# Changing a minibinder against a grass cystatin domain-containing protein

The target is a cystatin domain-containing protein from Poaceae.

Target sequence: MASPPPPTASPPPPSPPPPTASPPPPPSPPAWTPVTDVNDPTILQVGQFAVRIYALSTRQLKMSFLNVVSGVTQPYNGGYNYRLVITVSGGKKAQYDAYVWGILGTMSWQLLSFTPH

Starting binder sequence: SKKKRKRLKKRIKKLDKKIDKVVAKIEKQIKNIFNMSDTELTRLYIRYEKVMARLDKLMKEVGDEDEEKVLEIKVEFMEALLKFNKEANERNQ

Computed backbone of the complex, before any changes:
């Protein structure tokens, strides 16, 4: 008497991965690293760039960059994202949050946002 | 004073001519940007930032009567620098 049940056939092909979530999630973005030296030349250049773009685009041409109060950086897309709290003169407010993407060692930086702090 | 304002107007006119030359040079360099090293681009940016610092300093010294002219010079220069920056970014893409 055949006690074991016969194998019914080769197992079916593996189940498809879970629906719509089959691709693994993308890696988490790199963490944001605090700026330890707000007087670092690169950090100051980013702040200056942000004010120049914002001043031109809003016609607030008396606005001048003074210093960086604090910030964080994140590697992104071959360069870095910067989120800086900066102090300006000649603006409607004294402090702004500047969000910039740029590639170190180049002149290629983009102002992503610039809002009162 | 009338004497101080006359000196400032001379400085503004001299700076305006200098900025015209620098803008023309920037536009020429944009045409040659694919032949420039990253070191050359960085050195030029630092030099142009120094020129902008002189312009910003003059902005703080002028009175209301001359402010509009200095702003016009600043806008011309800023637009040239931003174009240079855009083209450098696109070269590196």
């Amino acid at each position: 008497m055949a006690s074991p049940p016969p194998p019914t056939a080769s197992p079916p092909p593996p189940s498809p991965p879970p629906p719509t979530a089959s691709p693994p999630p993308p890696p988490s973005p790199p963490a944001w690293t605090p700026v330890t030296d707000v007087n670092d030349p690169t950090i100051l250049q980013v702040g200056q760039f942000a004010v120049r773009i914002y001043a031109l685009s809003t016609r607030q041409l008396k606005m001048s960059f003074l210093n960086v109060v604090s910030g964080v950086t994140q590697p992104y897309n071959g360069g870095y994202n910067y989120r800086l709290v900066i102090t300006v003169s000649g603006g409607k407010k004294a402090q702004y949050d500047a969000y910039v993407w740029g590639i170190l060692g180049t002149m290629s930086w983009q102002l992503l946002s610039f809002t009162p702090h | 004073s009338k004497k101080k304002r006359k000196r400032l107007k001379k400085r503004i006119k001299k700076l305006d001519k200098k900025i015209d030359k620098v803008v023309a040079k920037i536009e020429k360099q944009i045409k040659n940007i694919f032949n420039m090293s990253d070191t050359e681009l960085t050195r030029l940016y630092i030099r142009y930032e120094k020129v902008m610092a002189r312009l910003d300093k003059l902005m703080k010294e002028v009175g209301d009567e001359d402010e509009e002219k200095v702003l016009e010079i600043k806008v011309e220069f800023m637009e040239a620098l931003l174009k240079f920056n855009k083209e450098a970014n696109e070269r590196n893409q």

All structures and outcomes here are computed predictions, and none has been tested experimentally.

## Thr42Ile + Gln93Ala

Does Thr42Ile + Gln93Ala retain, exceed or fall short of the starting design's predicted binding? It falls short.

Thr42, on the binder's second helix, hydrogen-bonds to the backbone of target Gly105, while the binder's terminal Gln93 has no steady contact. Isoleucine lacks threonine's hydroxyl, but the mutant has no reliable modelled pose, and neither change can be singled out.

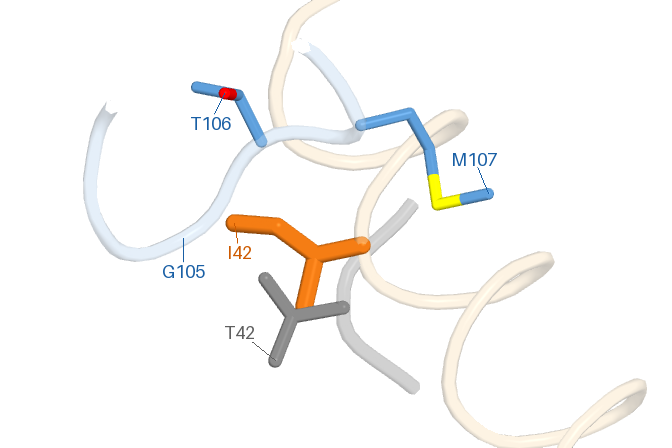
Thr42Ile near target Gly105, Thr106 and Met107, with the old side chain gray, the new one orange and target residues blue. Dashes in these pictures mark polar contacts in a single prediction; the text follows the consensus of the predictions, so the two can differ.

## Leu82Phe

Where does Leu82Phe stand against the starting design in predicted binding? Behind it.

Leu82, on the binder's third helix, only grazes target Ile53 and Leu56. With phenylalanine, the binder's placement becomes uncertain. A rigid ring may fit this aliphatic patch less well than leucine does.

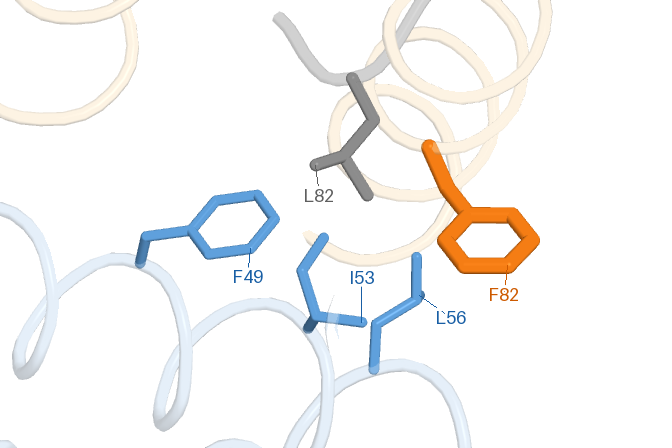
Leu82Phe beside target Phe49, Ile53 and Leu56.

## Glu79Phe + Leu82Met

What happens to binding with Glu79Phe + Leu82Met? It is predicted to weaken.

Both original third-helix residues lightly touch target Leu56, and binder Leu82 also brushes target Ile53. The changes add hydrophobic surface, yet no convincing complex emerges, and either could be responsible.

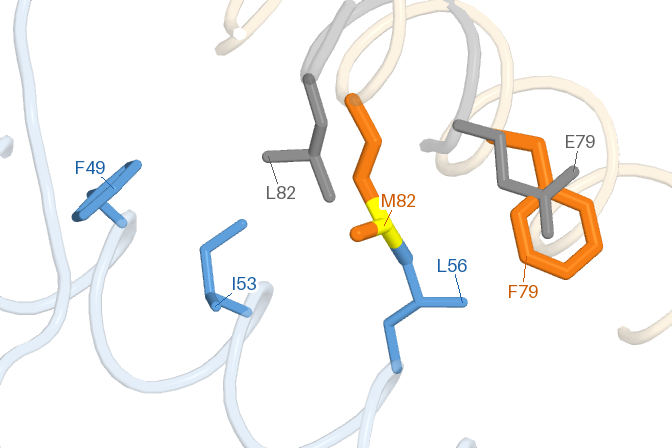
Glu79Phe + Leu82Met near target Phe49, Ile53 and Leu56.

## Glu79Ser

Would ordering Glu79Ser give you a better binder? No, a worse one is predicted.

Serine removes the charge and most of the length of binder Glu79, and the mutant has no dependable pose. The original glancing contact with target Leu56 does little to explain the loss.

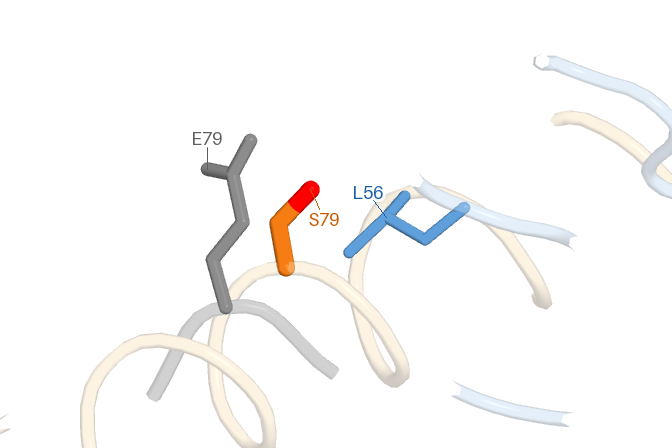
Glu79Ser beside target Leu56.

## Tyr45Lys + Asn92Asp

Is Tyr45Lys + Asn92Asp better, worse or a tie in predicted binding? Worse.

The binder's second-helix Tyr45 rests against target Met107, and its third-helix Asn92 skims target Thr106. The mutant cannot be placed with confidence. Losing an aromatic ring against methionine is a plausible cost, though the new aspartate may also matter.

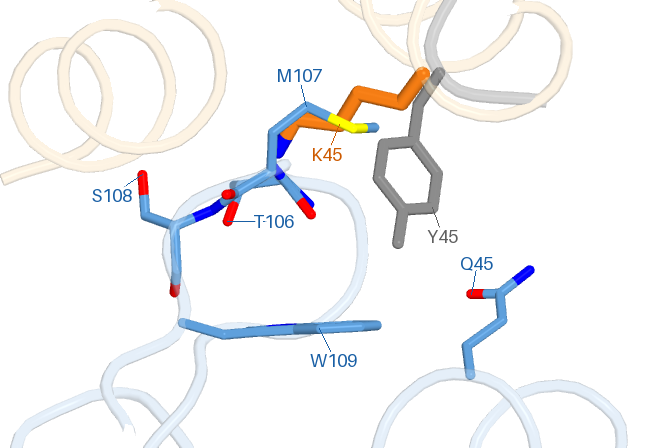
Tyr45Lys laid onto the earlier design's pose, near target Gln45, Met107 and Trp109.

## Leu71Glu

Does Leu71Glu match, exceed or fall short of the starting design's modelled binding? It exceeds it, and is carried forward as the best design so far.

On the binder's third helix, glutamate lies against target Leu61 just as leucine did, so the contacts do not explain the gain. Its methylene groups may preserve the packing while its negative charge suits nearby target Lys62, although no salt bridge between them appears.

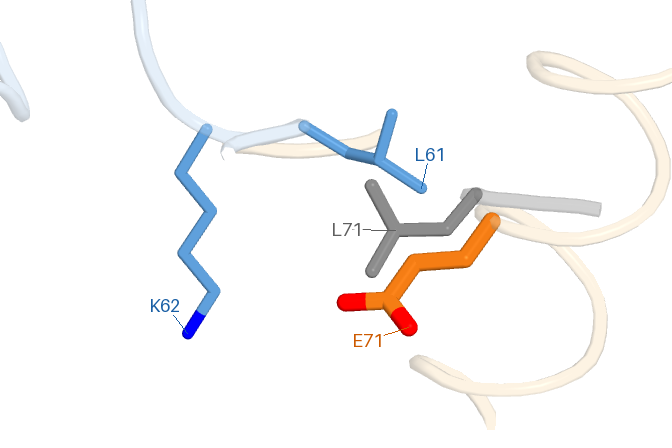
Leu71Glu beside target Leu61 and Lys62.

## Tyr45Phe + Asp56Glu

Where does Tyr45Phe + Asp56Glu stand relative to the best design so far? Far behind in predicted binding.

On the binder's second helix, Tyr45 now contacts target Gln45 and Met107, and Asp56 forms a salt bridge with target Arg52. One change removes a hydroxyl and the other lengthens an acid by one carbon. Both look conservative, yet together they leave no well-defined complex.

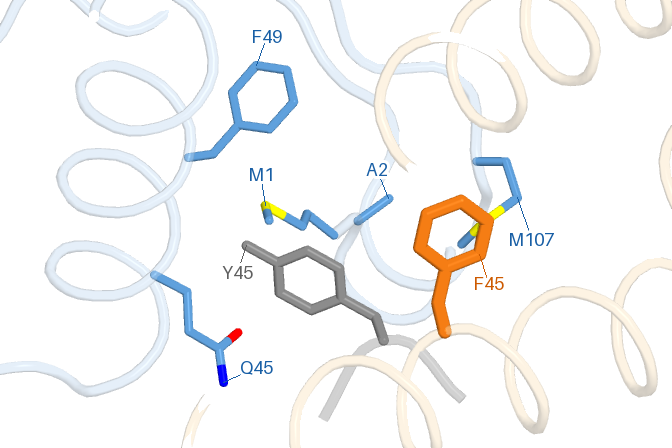
Tyr45Phe near target Gln45, Phe49 and Met107.

## Glu49Asn

What happens if we go with Glu49Asn? Predicted binding gets much weaker.

Glu49, on the binder's second helix, also forms a salt bridge with target Arg52. Asparagine is shorter and neutral, and the mutant's pose is uncertain. The arginine probably needs an acid that can reach it from here.

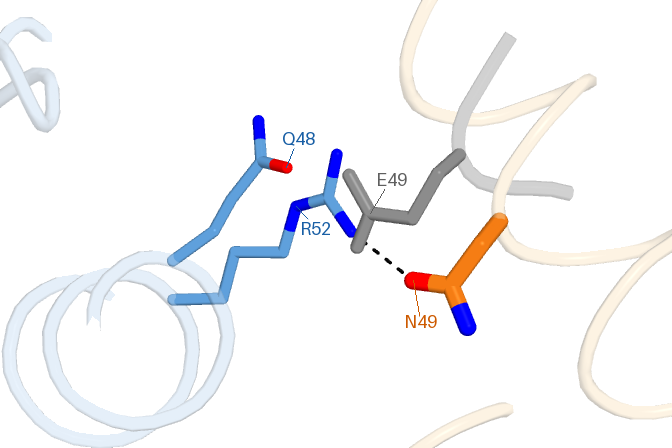
Glu49Asn beside target Gln48 and Arg52.

## Asp38Asn + Leu41Lys

Would Asp38Asn + Leu41Lys give you a better binder than you have now? No, it is expected to be worse.

These second-helix residues face a target loop: binder Asp38 leans on target Thr106, and binder Leu41 brushes target Gly105, Thr106 and Met107. The mutant finds no reliable placement. Making this end of the helix more positive may be unhelpful, but the two changes cannot be separated.

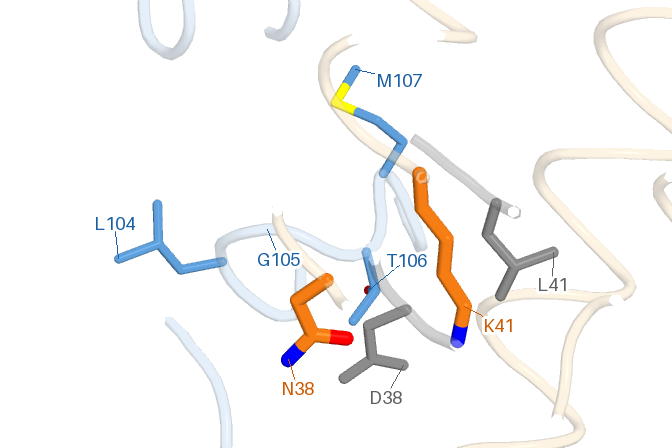
Asp38Asn + Leu41Lys near target Leu104, Gly105, Thr106 and Met107.

## Ala53Lys + Ala88Met

How would you tag Ala53Lys + Ala88Met: better, worse or tie? Far worse, by prediction.

The binder's second-helix Ala53 just reaches target Arg52, and its third-helix Ala88 sits against target Met107. No trustworthy pose remains. Lysine may repel the arginine, or methionine may fit poorly against the loop, but neither change is tested alone.

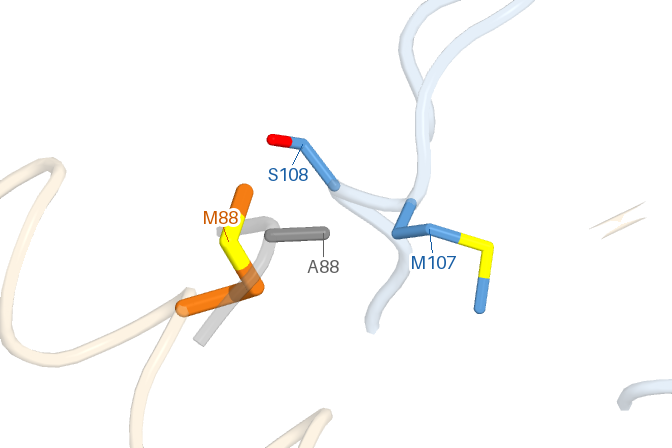
Ala88Met beside target Met107 and Ser108.

## Asn85Arg

Does Asn85Arg retain, exceed or fall short of the predicted binding of the best design so far? It falls short.

Asn85, on the binder's third helix, touches target Phe49 and hydrogen-bonds to the backbone of target Met107 and Trp109. Arginine contacts Phe49 and Met107 but makes neither bond. Binder Asp38, Tyr45 and Asn89 also lose contacts with target Thr106, Gln45 and Trp109, respectively. The short amide seems to hold this stretch of target in register.

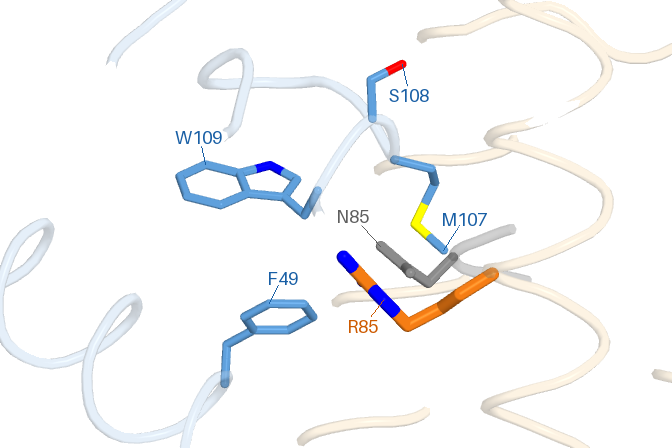
Asn85Arg among target Phe49, Met107, Ser108 and Trp109.

## Tyr45Phe

Where does Tyr45Phe alone stand in modelled binding? Behind the best design so far.

Phenylalanine keeps the ring of binder Tyr45, which meets target Gln45 and Met107, yet the pose becomes unreliable. The hydroxyl seems to matter, although no hydrogen bond explains why. The larger loss with Tyr45Phe + Asp56Glu suggests that lengthening the acid does additional harm.

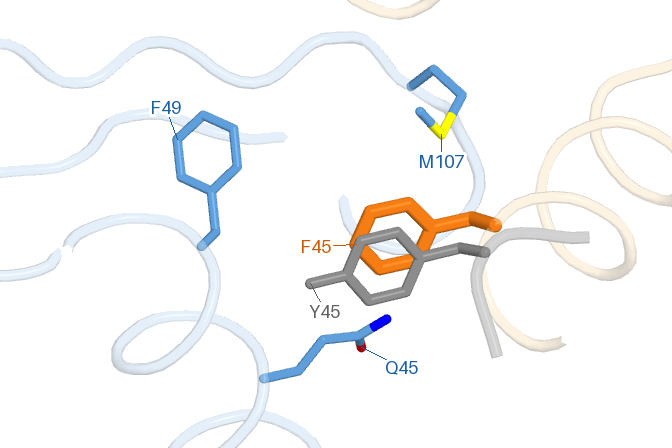
Tyr45Phe beside target Gln45, Phe49 and Met107.

## Leu82Ile

What does Leu82Ile do to binding? It is predicted to weaken it greatly.

In the best design so far, binder Leu82 nestles against target Leu56, whereas the mutant has no settled pose. Isoleucine is the same size but branches nearer the backbone. With phenylalanine also losing here, shape seems to count for more than hydrophobicity alone.

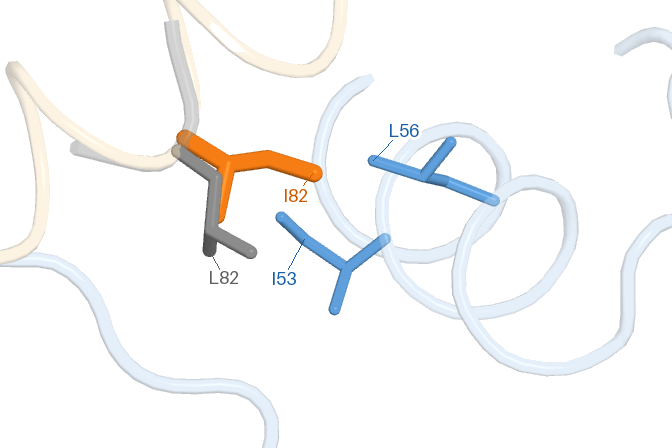
Leu82Ile beside target Ile53 and Leu56.

## Met78Leu + Ala88Ile

Would ordering Met78Leu + Ala88Ile give you a better binder? Yes, a far better one is predicted, and both changes join Leu71Glu in the best design so far.

Both third-helix positions keep their partners: binder Leu78 lies against target Arg52 and Leu56, and binder Ile88 against target Met107. Binder Thr42 gains a contact with that methionine, while binder Phe84 loses one. Binder Tyr45 also leaves target Gln45, and binder Asn89 loses its hydrogen bond to target Ser108.

Leucine has less flexibility to give up than methionine, and isoleucine offers more nonpolar surface than alanine. Either could help, so the credit belongs to the pair.

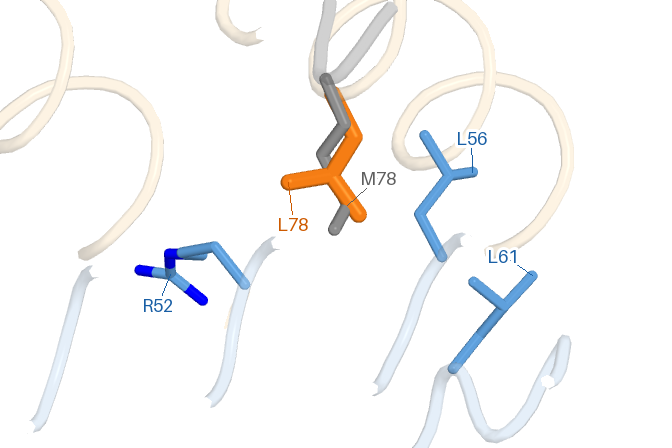
Met78Leu among target Arg52, Leu56 and Leu61.

## Glu49Asn

On this updated design, is Glu49Asn better, worse or a tie? Far worse in predicted binding.

Binder Glu49 now touches target Gln48 as well as pairing with target Arg52. Asparagine again leaves the complex poorly defined. The same large loss in two backgrounds strengthens the inference that this salt bridge is an anchor.

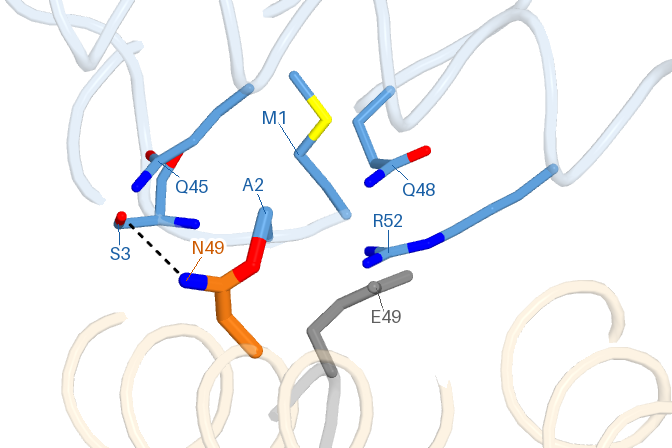
Glu49Asn near target Gln45, Gln48 and Arg52.

## Thr42Gln

Does Thr42Gln retain, exceed or fall short of the current predicted binding? It roughly retains it, and the best design so far keeps threonine.

Binder Thr42 hydrogen-bonds to the backbone of target Gly105 and touches target Met107. Glutamine simply rests against Gly105. That hydrogen bond therefore appears dispensable, at least in this design.

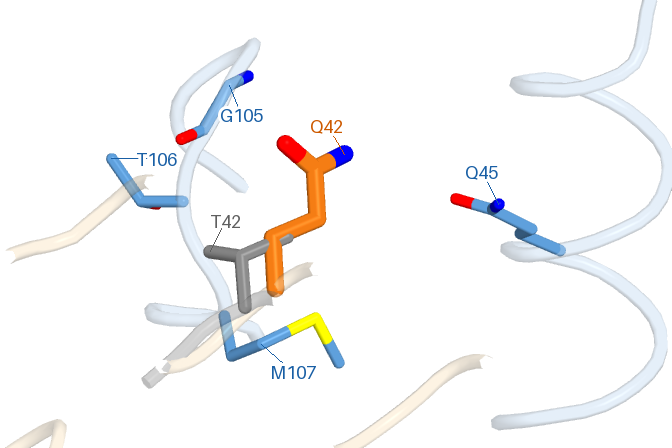
Thr42Gln near target Gln45, Gly105, Thr106 and Met107.

## Asn85Gln

Where does Asn85Gln stand against the best design so far? Far behind in computed binding.

Glutamine keeps the contact with target Phe49 and the bond to the backbone of target Met107, but touches target Trp109 without bonding to it. Binder Ile88, Asn89 and Asn92 gain contacts with target Ser108, while binder Asp38 and Thr42 lose their packing against target Thr106 and Met107, respectively.

A close approach of like charges, binder Lys74 and target Arg52, also disappears. These apparent gains do not compensate, probably because the extra carbon spoils the paired backbone bonds.

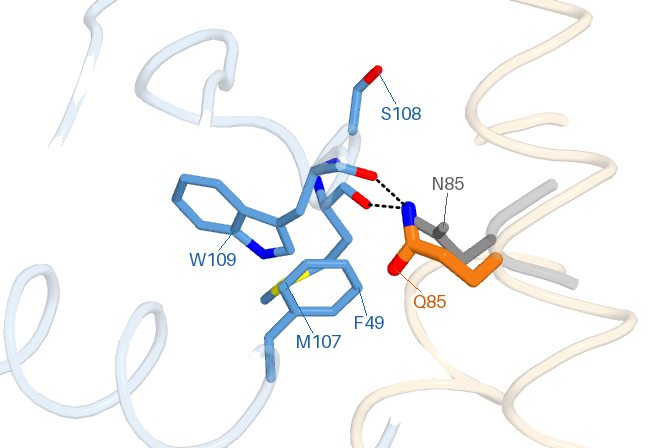
Asn85Gln among target Phe49, Met107, Ser108 and Trp109.

## Tyr45Arg

What happens to binding with Tyr45Arg? It is predicted to become much weaker.

Binder Tyr45 lies against target Met107, and with arginine no credible pose is found. A flexible, charged side chain probably replaces that packing poorly. Every mutant tried at this position loses ground, suggesting that both ring and hydroxyl are useful.

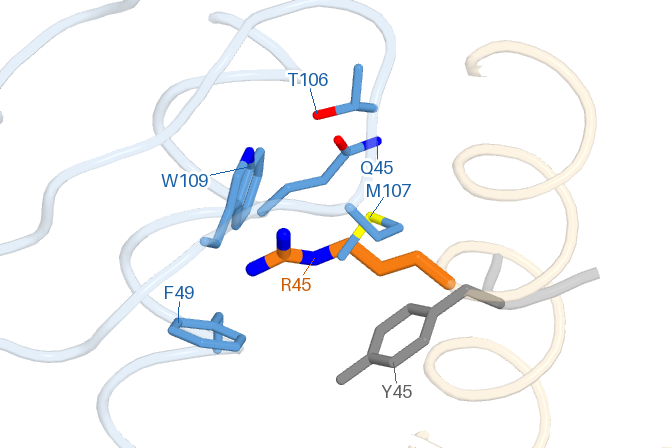
Tyr45Arg laid onto the earlier design's pose, near target Gln45, Phe49, Met107 and Trp109.

## What this target wants from a binder

The best design overall carries Leu71Glu + Met78Leu + Ala88Ile. It is predicted to bind far better than the start, with a confidently modelled interface.

Final sequence: SKKKRKRLKKRIKKLDKKIDKVVAKIEKQIKNIFNMSDTELTRLYIRYEKVMARLDKLMKEVGDEDEEKVEEIKVEFLEALLKFNKEINERNQ

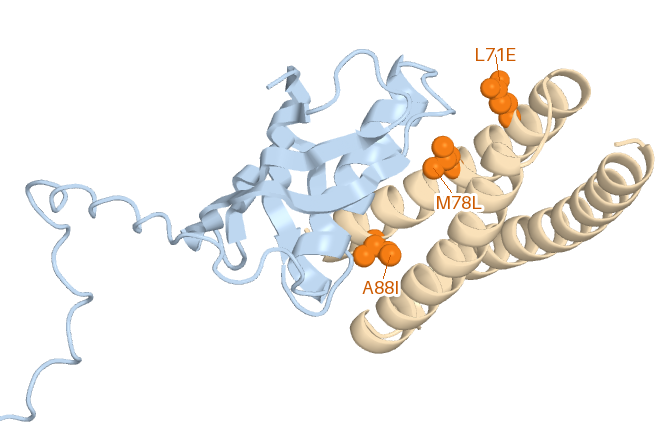
The whole final complex, with the target pale blue, the binder pale orange and side chains that differ from the start as orange spheres.

Along the target's helix, the predictions favor acids at binder Glu49 and Asp56 to pair with target Arg52, which binder Met52 and Leu78 flank. They favor leucine at binder position 82 against target Ile53 and Leu56, with binder Glu79 retained. Near target Leu61 and Lys62, they prefer glutamate to leucine at binder position 71, alongside the salt bridge from binder Glu67.

From target Gly105 to Trp109, the predictions favor binder Asn85 for its two backbone hydrogen bonds, and binder Tyr45 and Ile88 against target Met107, though Ile88 is supported only together with Leu78. Binder position 42 accepts threonine or glutamine.

The predictions argue against swapping the binder's Glu49 or Glu79 for short neutral residues, lengthening its Asn85, reshaping its Leu82 or replacing its Tyr45. At those last three positions, even a close chemical relative is predicted to weaken binding.